Engineer: A tryptophan on a strand lies against the binder's fourth helix, in an aromatic site on an N-acetylmuramoyl-L-alanine amidase family protein from an unclassified Streptococcus.

The target sequence is: MWYFHKADGSLATGWVKDGDTWYYLKDDGSMVTGWVKDGNVWYFLNSNGSMSTGWVKDGDTWYYLDPSGAMKENQWFEVSGKWYYVDSSGKLAVNTRVEGYLVNENGEWVS

The starting 67-residue minibinder is: DIERLVASRDIPAVVAYLRKNPELKKRVLEIIHRKLQAIRESGDESEEVAELREEYVQLMSAVLNLQ

Predicted structure:
């Protein structure tokens, strides 16, 4: 169980930056792993508590977290020259048509 | 013409045009795709071309996500 302390000695809660890495602490000061919703935005904390960015696989489903850690939802977006669509739950569309545009097994827009 | 409009990379102008001509969305996307492909095939890694590429990516994103 990891805890962070503020300069005044109290336990930190919420978002905490240690070096270049963000962590999220519950109200009791304990570290979150997995999905957390802060406001209207979903984030994913890796098993070591670090905030994830980029592609995350949960079960058989892919999600994408932007550089701020925010999960993309209900939109088309570009990564390294490829275009993808995630639904309102953040789930990557694969092997289907979205608004008439075909995405392949990797979620990549092909036509 | 539509080619020159897309080449301007003026997002408000392209969006306004497509709101009046929604049937041309696929053609606009094809033009943007050709521009991005040409940049990719050029192999040009200059800052100028990188900025140009980003402008077309932003234009394509605006068009793809147009309601």
């Amino acid at each position: 169980m990891w805890y962070f302390h503020k300069a005044d000695g109290s336990l930190a809660t919420g978002w905490v930056k240690d070096g270049d890495t963000w962590y999220y602490l519950k109200d009791d000061g304990s570290m979150v792993t997995g999905w957390v919703k802060d406001g209207n935005v979903w984030y994913f904390l890796n098993s070591n508590g670090s905030m994830s960015t980029g592609w995350v696989k949960d079960g058989d489903t892919w999600y994408y977290l932007d550089p701020s850690g925010a999960m993309k939802e209900n939109q088309w977006f570009e990564v390294s020259g490829k275009w993808y669509y995630v639904d309102s739950s953040g789930k990557l569309a694969v092997n289907t048509r979205v608004e008439g545009y075909l995405v392949n097994e990797n979620g990549e827009w092909v036509s | 013409d539509i080619e020159r409009l897309v080449a301007s990379r003026d997002i408000p102008a392209v969006v306004a045009y497509l709101r009046k001509n929604p049937e041309l969305k696929k053609r606009v996307l094809e033009i943007i795709h050709r521009k991005l492909q040409a940049i990719r095939e050029s192999g040009d890694e200059s800052e100028e071309v990188a900025e140009l590429r980003e402008e077309y990516v932003q234009l394509m994103s605006a068009v793809l996500n147009l309601q």

Analyst: Structures and outcomes alike are computed, with no experiment behind them. Each trial is compared with the parent sequence, the best design so far.

Engineer: Does K25Y, in binder helix 3, gain or lose affinity?

Analyst: It loses predicted affinity. Lys25 only grazes the target's Tyr101, and with tyrosine the binder has no reliable placement, so contacts cannot explain why.

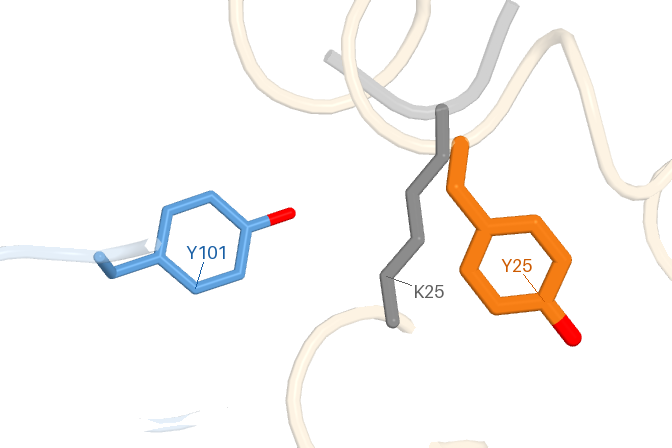
K25Y beside target Tyr101, with the old side chain gray, the new one orange and the target blue. Each close-up shows one of several predicted models, with close polar atoms joined by dashes; the text goes by what most predictions agree on, which may be fewer bonds.

Engineer: Any binding penalty from K25L/R53K/L64V?

Analyst: Yes, a predicted penalty. In the parent's helix 4, Arg53 forms a salt bridge with target Glu78, and Leu64 rests against target Trp76 and Trp83. The variant's position is uncertain. Shorter side chains might reach those partners poorly, but K25L could also contribute.

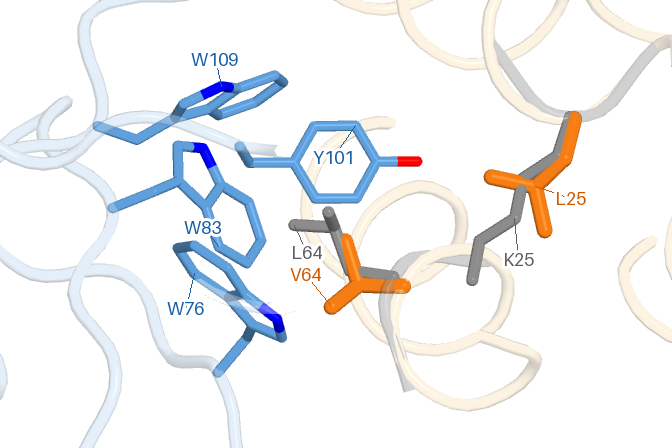
L64V and K25L overlaid on the earlier pose, with target Trp76, Trp83, Tyr101 and Trp109.

Engineer: Is K26I, in helix 3, predicted to strengthen or weaken binding?

Analyst: To weaken it. Lys26 has no lasting target contact and the variant does not dock convincingly, leaving the cause unclear.

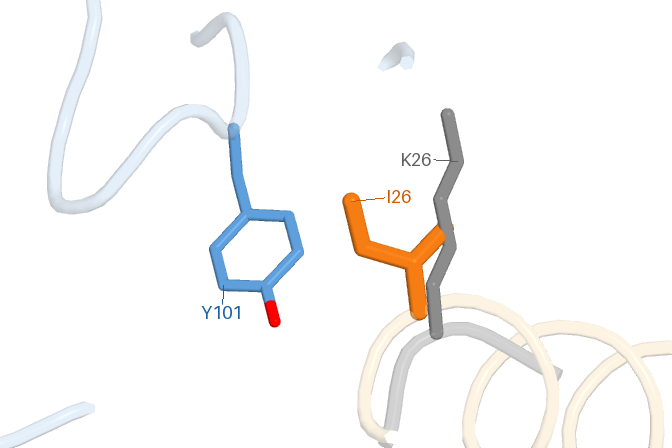
K26I with target Tyr101.

Engineer: Does L29F/R53E/L64I gain or lose affinity?

Analyst: It is predicted to lose affinity. Leu29, in helix 3, lies against target Tyr101 in the parent, while the variant has no dependable pose. Glu53 could repel target Glu78, though both hydrophobic positions change shape too.

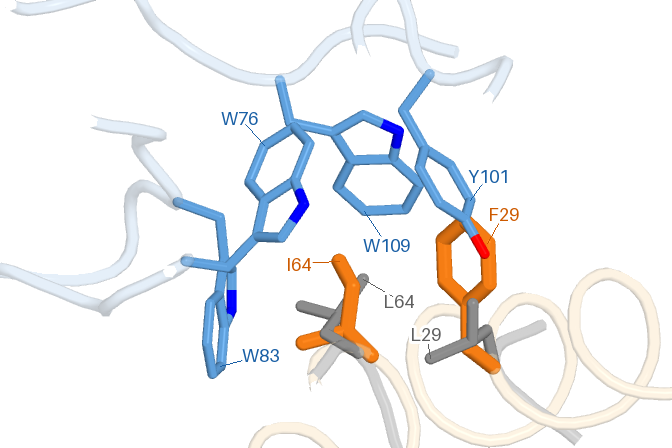
L64I and L29F with target Trp76, Trp83, Tyr101 and Trp109.

Engineer: Any penalty from V57Y/M60Y/S61T, along helix 4?

Analyst: Yes, modelled binding suffers. All three original residues touch target Trp83, with Val57 also meeting its Glu78 and Met60 its Trp109. No clear arrangement replaces this, perhaps because the tyrosines crowd the surface.

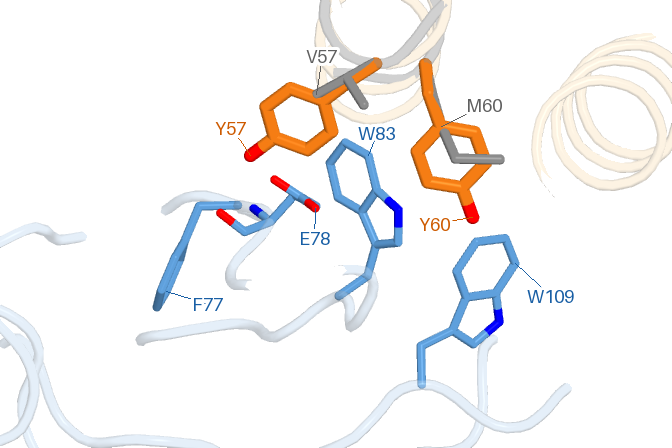
V57Y and M60Y overlaid on the earlier pose, with target Glu78, Trp83 and Trp109.

Engineer: Should Q37R/Q58A/S61A strengthen or weaken binding?

Analyst: Neither; predicted binding stays about the same. Binder positions 37 and 58, in helices 3 and 4, make no persistent contact before or after. Ala61 meets target Trp83 as serine does, suggesting the hydroxyl is dispensable. The parent sequence stays.

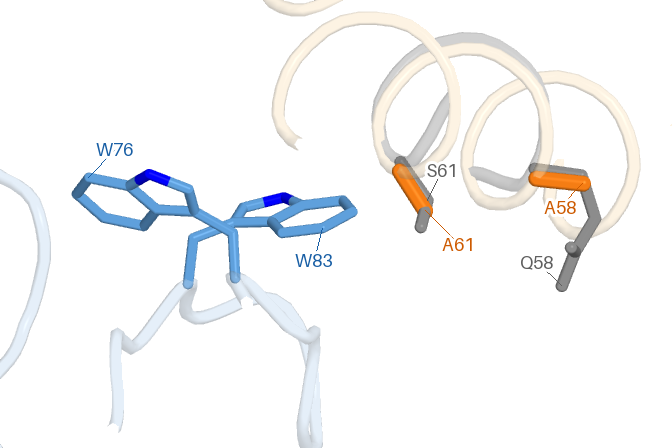
S61A and Q58A with target Trp76 and Trp83.

Engineer: Does K25R gain or lose affinity?

Analyst: Neither; computed affinity is conserved. Arg25 trades a glancing touch on target Tyr101 for a salt bridge with Glu99 in a target loop. Such a pair may barely repay the cost of shedding water. The substitution is not kept here.

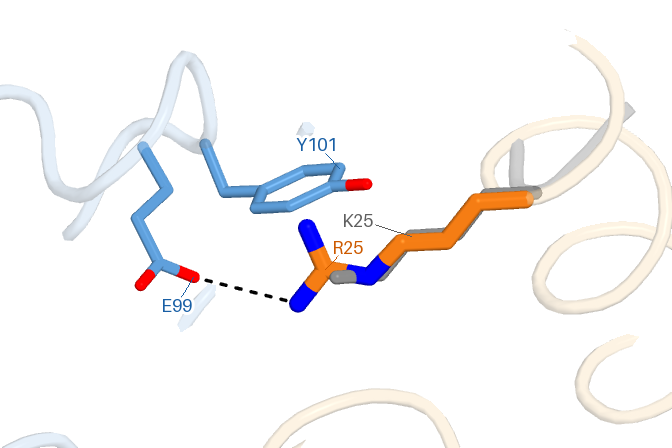
K25R with target Glu99 and Tyr101.

Engineer: Any penalty from L29M/R53I/S61E?

Analyst: Yes, a penalty is predicted, and no trustworthy pose emerges. Ile53 cannot form the salt bridge to target Glu78, Glu61 brings charge to a position facing target Trp83, and Met29 offers target Tyr101 a more flexible partner. Any of these might matter.

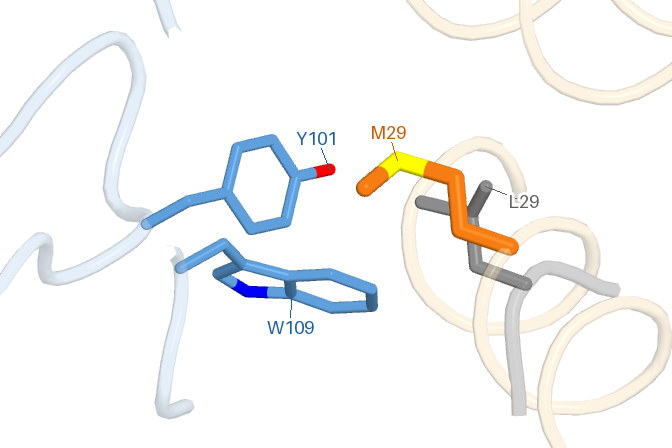
L29M with target Tyr101 and Trp109.

Engineer: Is L29E expected to strengthen or weaken binding?

Analyst: Neither; it is predicted to bind about as well. Glu29 still lies against target Tyr101 and adds a hydrogen bond to it, while binder Leu64 now reaches that ring too. Partly burying a charge may offset those gains. The starting design remains the parent sequence.

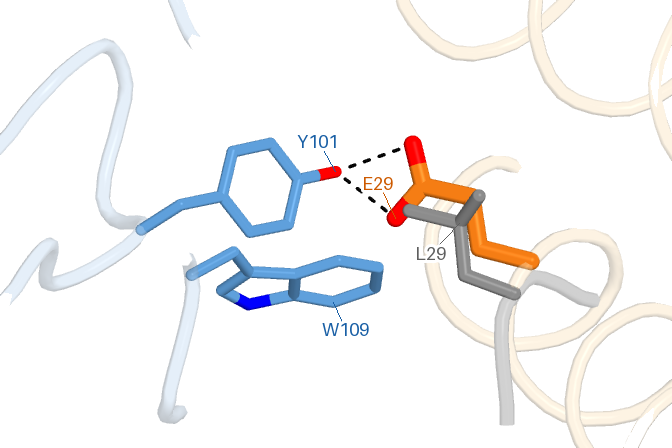
L29E with target Tyr101 and Trp109.

Engineer: Does K25R/K26I/L64F gain or lose affinity?

Analyst: It gains predicted affinity and becomes the parent sequence. Arg25 pairs with target Glu99 and both touches and hydrogen-bonds to target Tyr101, which Ile26 now meets too. Phe64 keeps leucine's contacts with target Trp76 and Trp83 and extends to Tyr101 and Trp109. Binder His33 also picks up Trp109.

A phenyl ring plausibly suits this aromatic cluster. Alone, K25R is neutral and K26I unfavorable, so context seems to matter, but no trial isolates L64F.

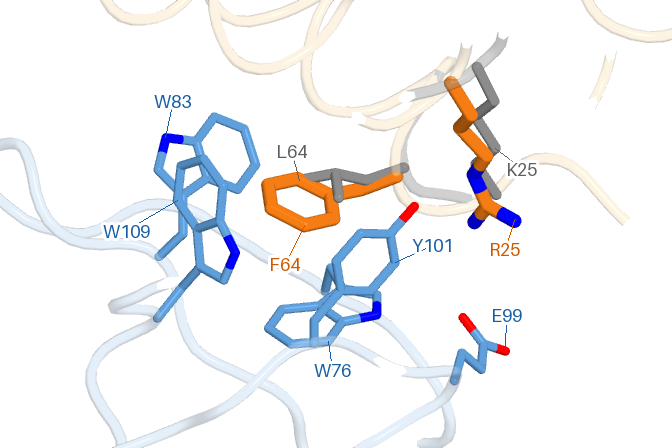
L64F and K25R with target Trp76, Trp83, Glu99, Tyr101 and Trp109.

Engineer: Any penalty from H33F/M60Y/F64L?

Analyst: Yes, a large predicted one, with no credible docking. The variant gives up the ring spanning the aromatic cluster and enlarges binder residues 33 and 60, both neighbors of target Trp109. Lost packing and crowding are each possible.

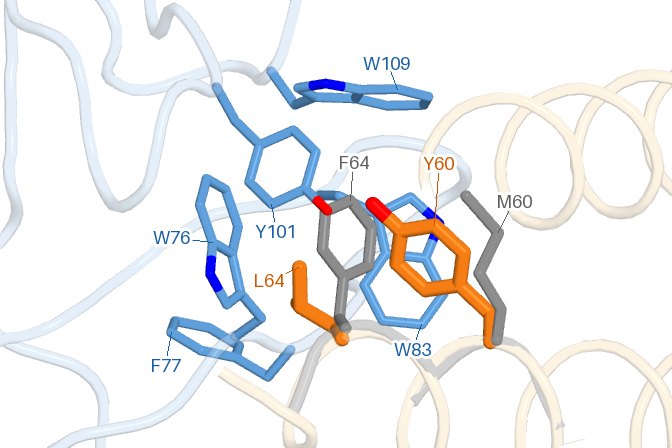
F64L and M60Y overlaid on the earlier pose, with target Trp76, Trp83, Tyr101 and Trp109.

Engineer: Should I26V/V57I/F64W strengthen or weaken binding?

Analyst: It is predicted to weaken it greatly, and the pose is unresolved. Trp64 may be too big for the space among the target's rings. However, Val26 also shortens a partner of target Tyr101, and Ile57 adds bulk by target Trp83.

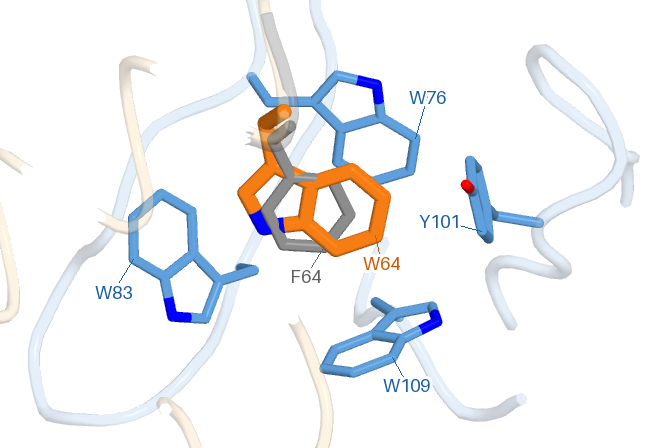
F64W with target Trp76, Trp83, Tyr101 and Trp109.

Engineer: Does L29V gain or lose affinity?

Analyst: It gains a great deal of predicted affinity and joins the parent sequence. Leucine and valine both contact target Tyr101 and Trp109 here, so the partners alone don't explain it. A more compact side chain may let helix 3 settle better against those rings.

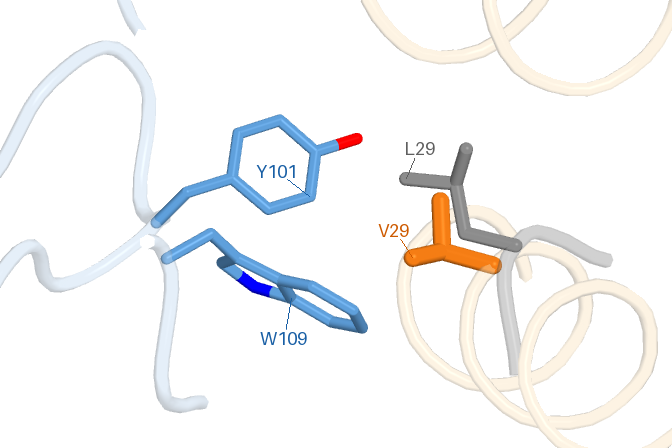
L29V with target Tyr101 and Trp109.

Engineer: Any penalty from R40H/M60W/N65M?

Analyst: Yes, a heavy computed penalty, without a reliable pose. Arg40, in helix 3, has no stable target partner. Asn65, in helix 4, hydrogen-bonds to the backbone of target Trp76, which methionine's side chain cannot mimic, and Trp60 might crowd target Trp83 and Trp109. Their effects cannot be separated.

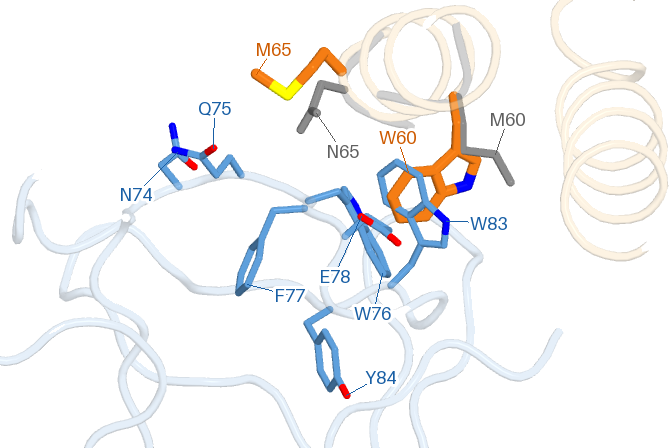
M60W and N65M overlaid on the earlier pose, with target residues including Gln75, Trp76, Glu78 and Trp83.

Engineer: Is V29L/S61T/F64L predicted to strengthen or weaken binding?

Analyst: To weaken it sharply. Leu29 keeps target Tyr101, but both it and binder His33 lose target Trp109. Thr61 hydrogen-bonds to target Trp83 in place of serine's packing, and Leu64 touches the same rings as phenylalanine. Undoing L29V is a likely contributor, given its effect alone.

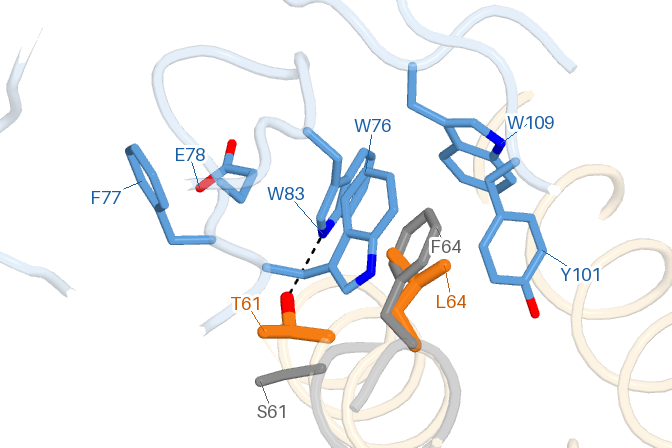
F64L and S61T with target Trp76, Trp83, Tyr101 and Trp109.

Engineer: Does I11V/V29P/A50V gain or lose affinity?

Analyst: It gains modelled affinity, and all three substitutions are kept. Binder positions 11 and 50, in helices 2 and 4, have no steady partner on the target either way. Pro29 retains valine's contacts with target Tyr101 and Trp109. Arg25 swaps its earlier hydrogen bond to Tyr101 for one involving backbone, Ile26 adds target Gly100, and binder Glu30 reaches Trp109. Proline may reshape helix 3 locally, though its contribution is not isolated.

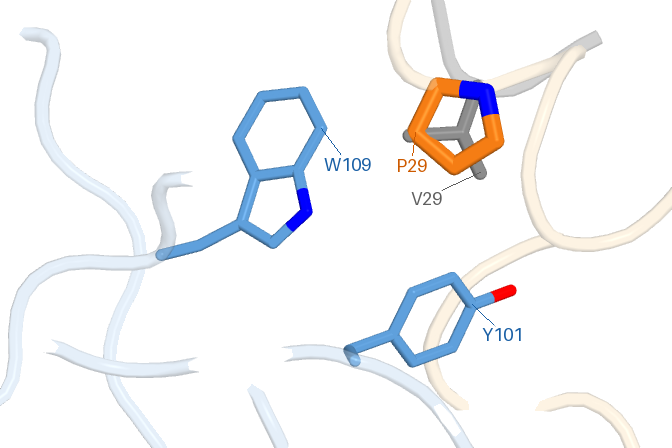
V29P with target Tyr101 and Trp109.

Engineer: Which design is best overall?

Analyst: This last one, I11V/K25R/K26I/L29P/A50V/L64F relative to the start. It is predicted to bind far better, with a confidently modelled interface.

Its sequence is: DIERLVASRDVPAVVAYLRKNPELRIRVPEIIHRKLQAIRESGDESEEVVELREEYVQLMSAVFNLQ

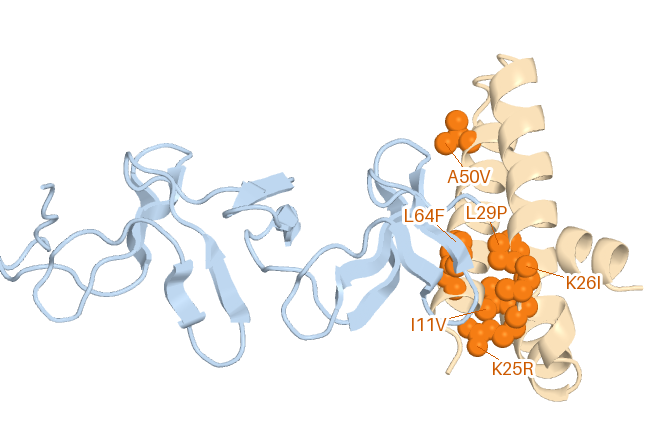
The final complex, with the target pale blue, the binder pale orange and side chains differing from the start as orange spheres.

Engineer: What does this target want from a binder?

Analyst: The predictions favor close packing on its aromatic rings. On binder helix 3, that means a compact valine or proline at 29 against target Tyr101 and Trp109, supported by Arg25 and Ile26 at the tyrosine and Glu30 and His33 at the tryptophan.

On helix 4, they favor Phe64 spanning target Trp76, Trp83, Tyr101 and Trp109, with Val57, Met60 and a small residue at 61 covering Trp83. Binder Arg53 supplies the salt bridge to target Glu78, and Asn65 the hydrogen bond to target Trp76's backbone.

They disfavor tyrosine at binder position 25 and a return to leucine at 29. Variants with aromatics at 57 or 60, tryptophan at 64, or replacements for Arg53 or Asn65 also fare worse, though that evidence comes only from combined substitutions.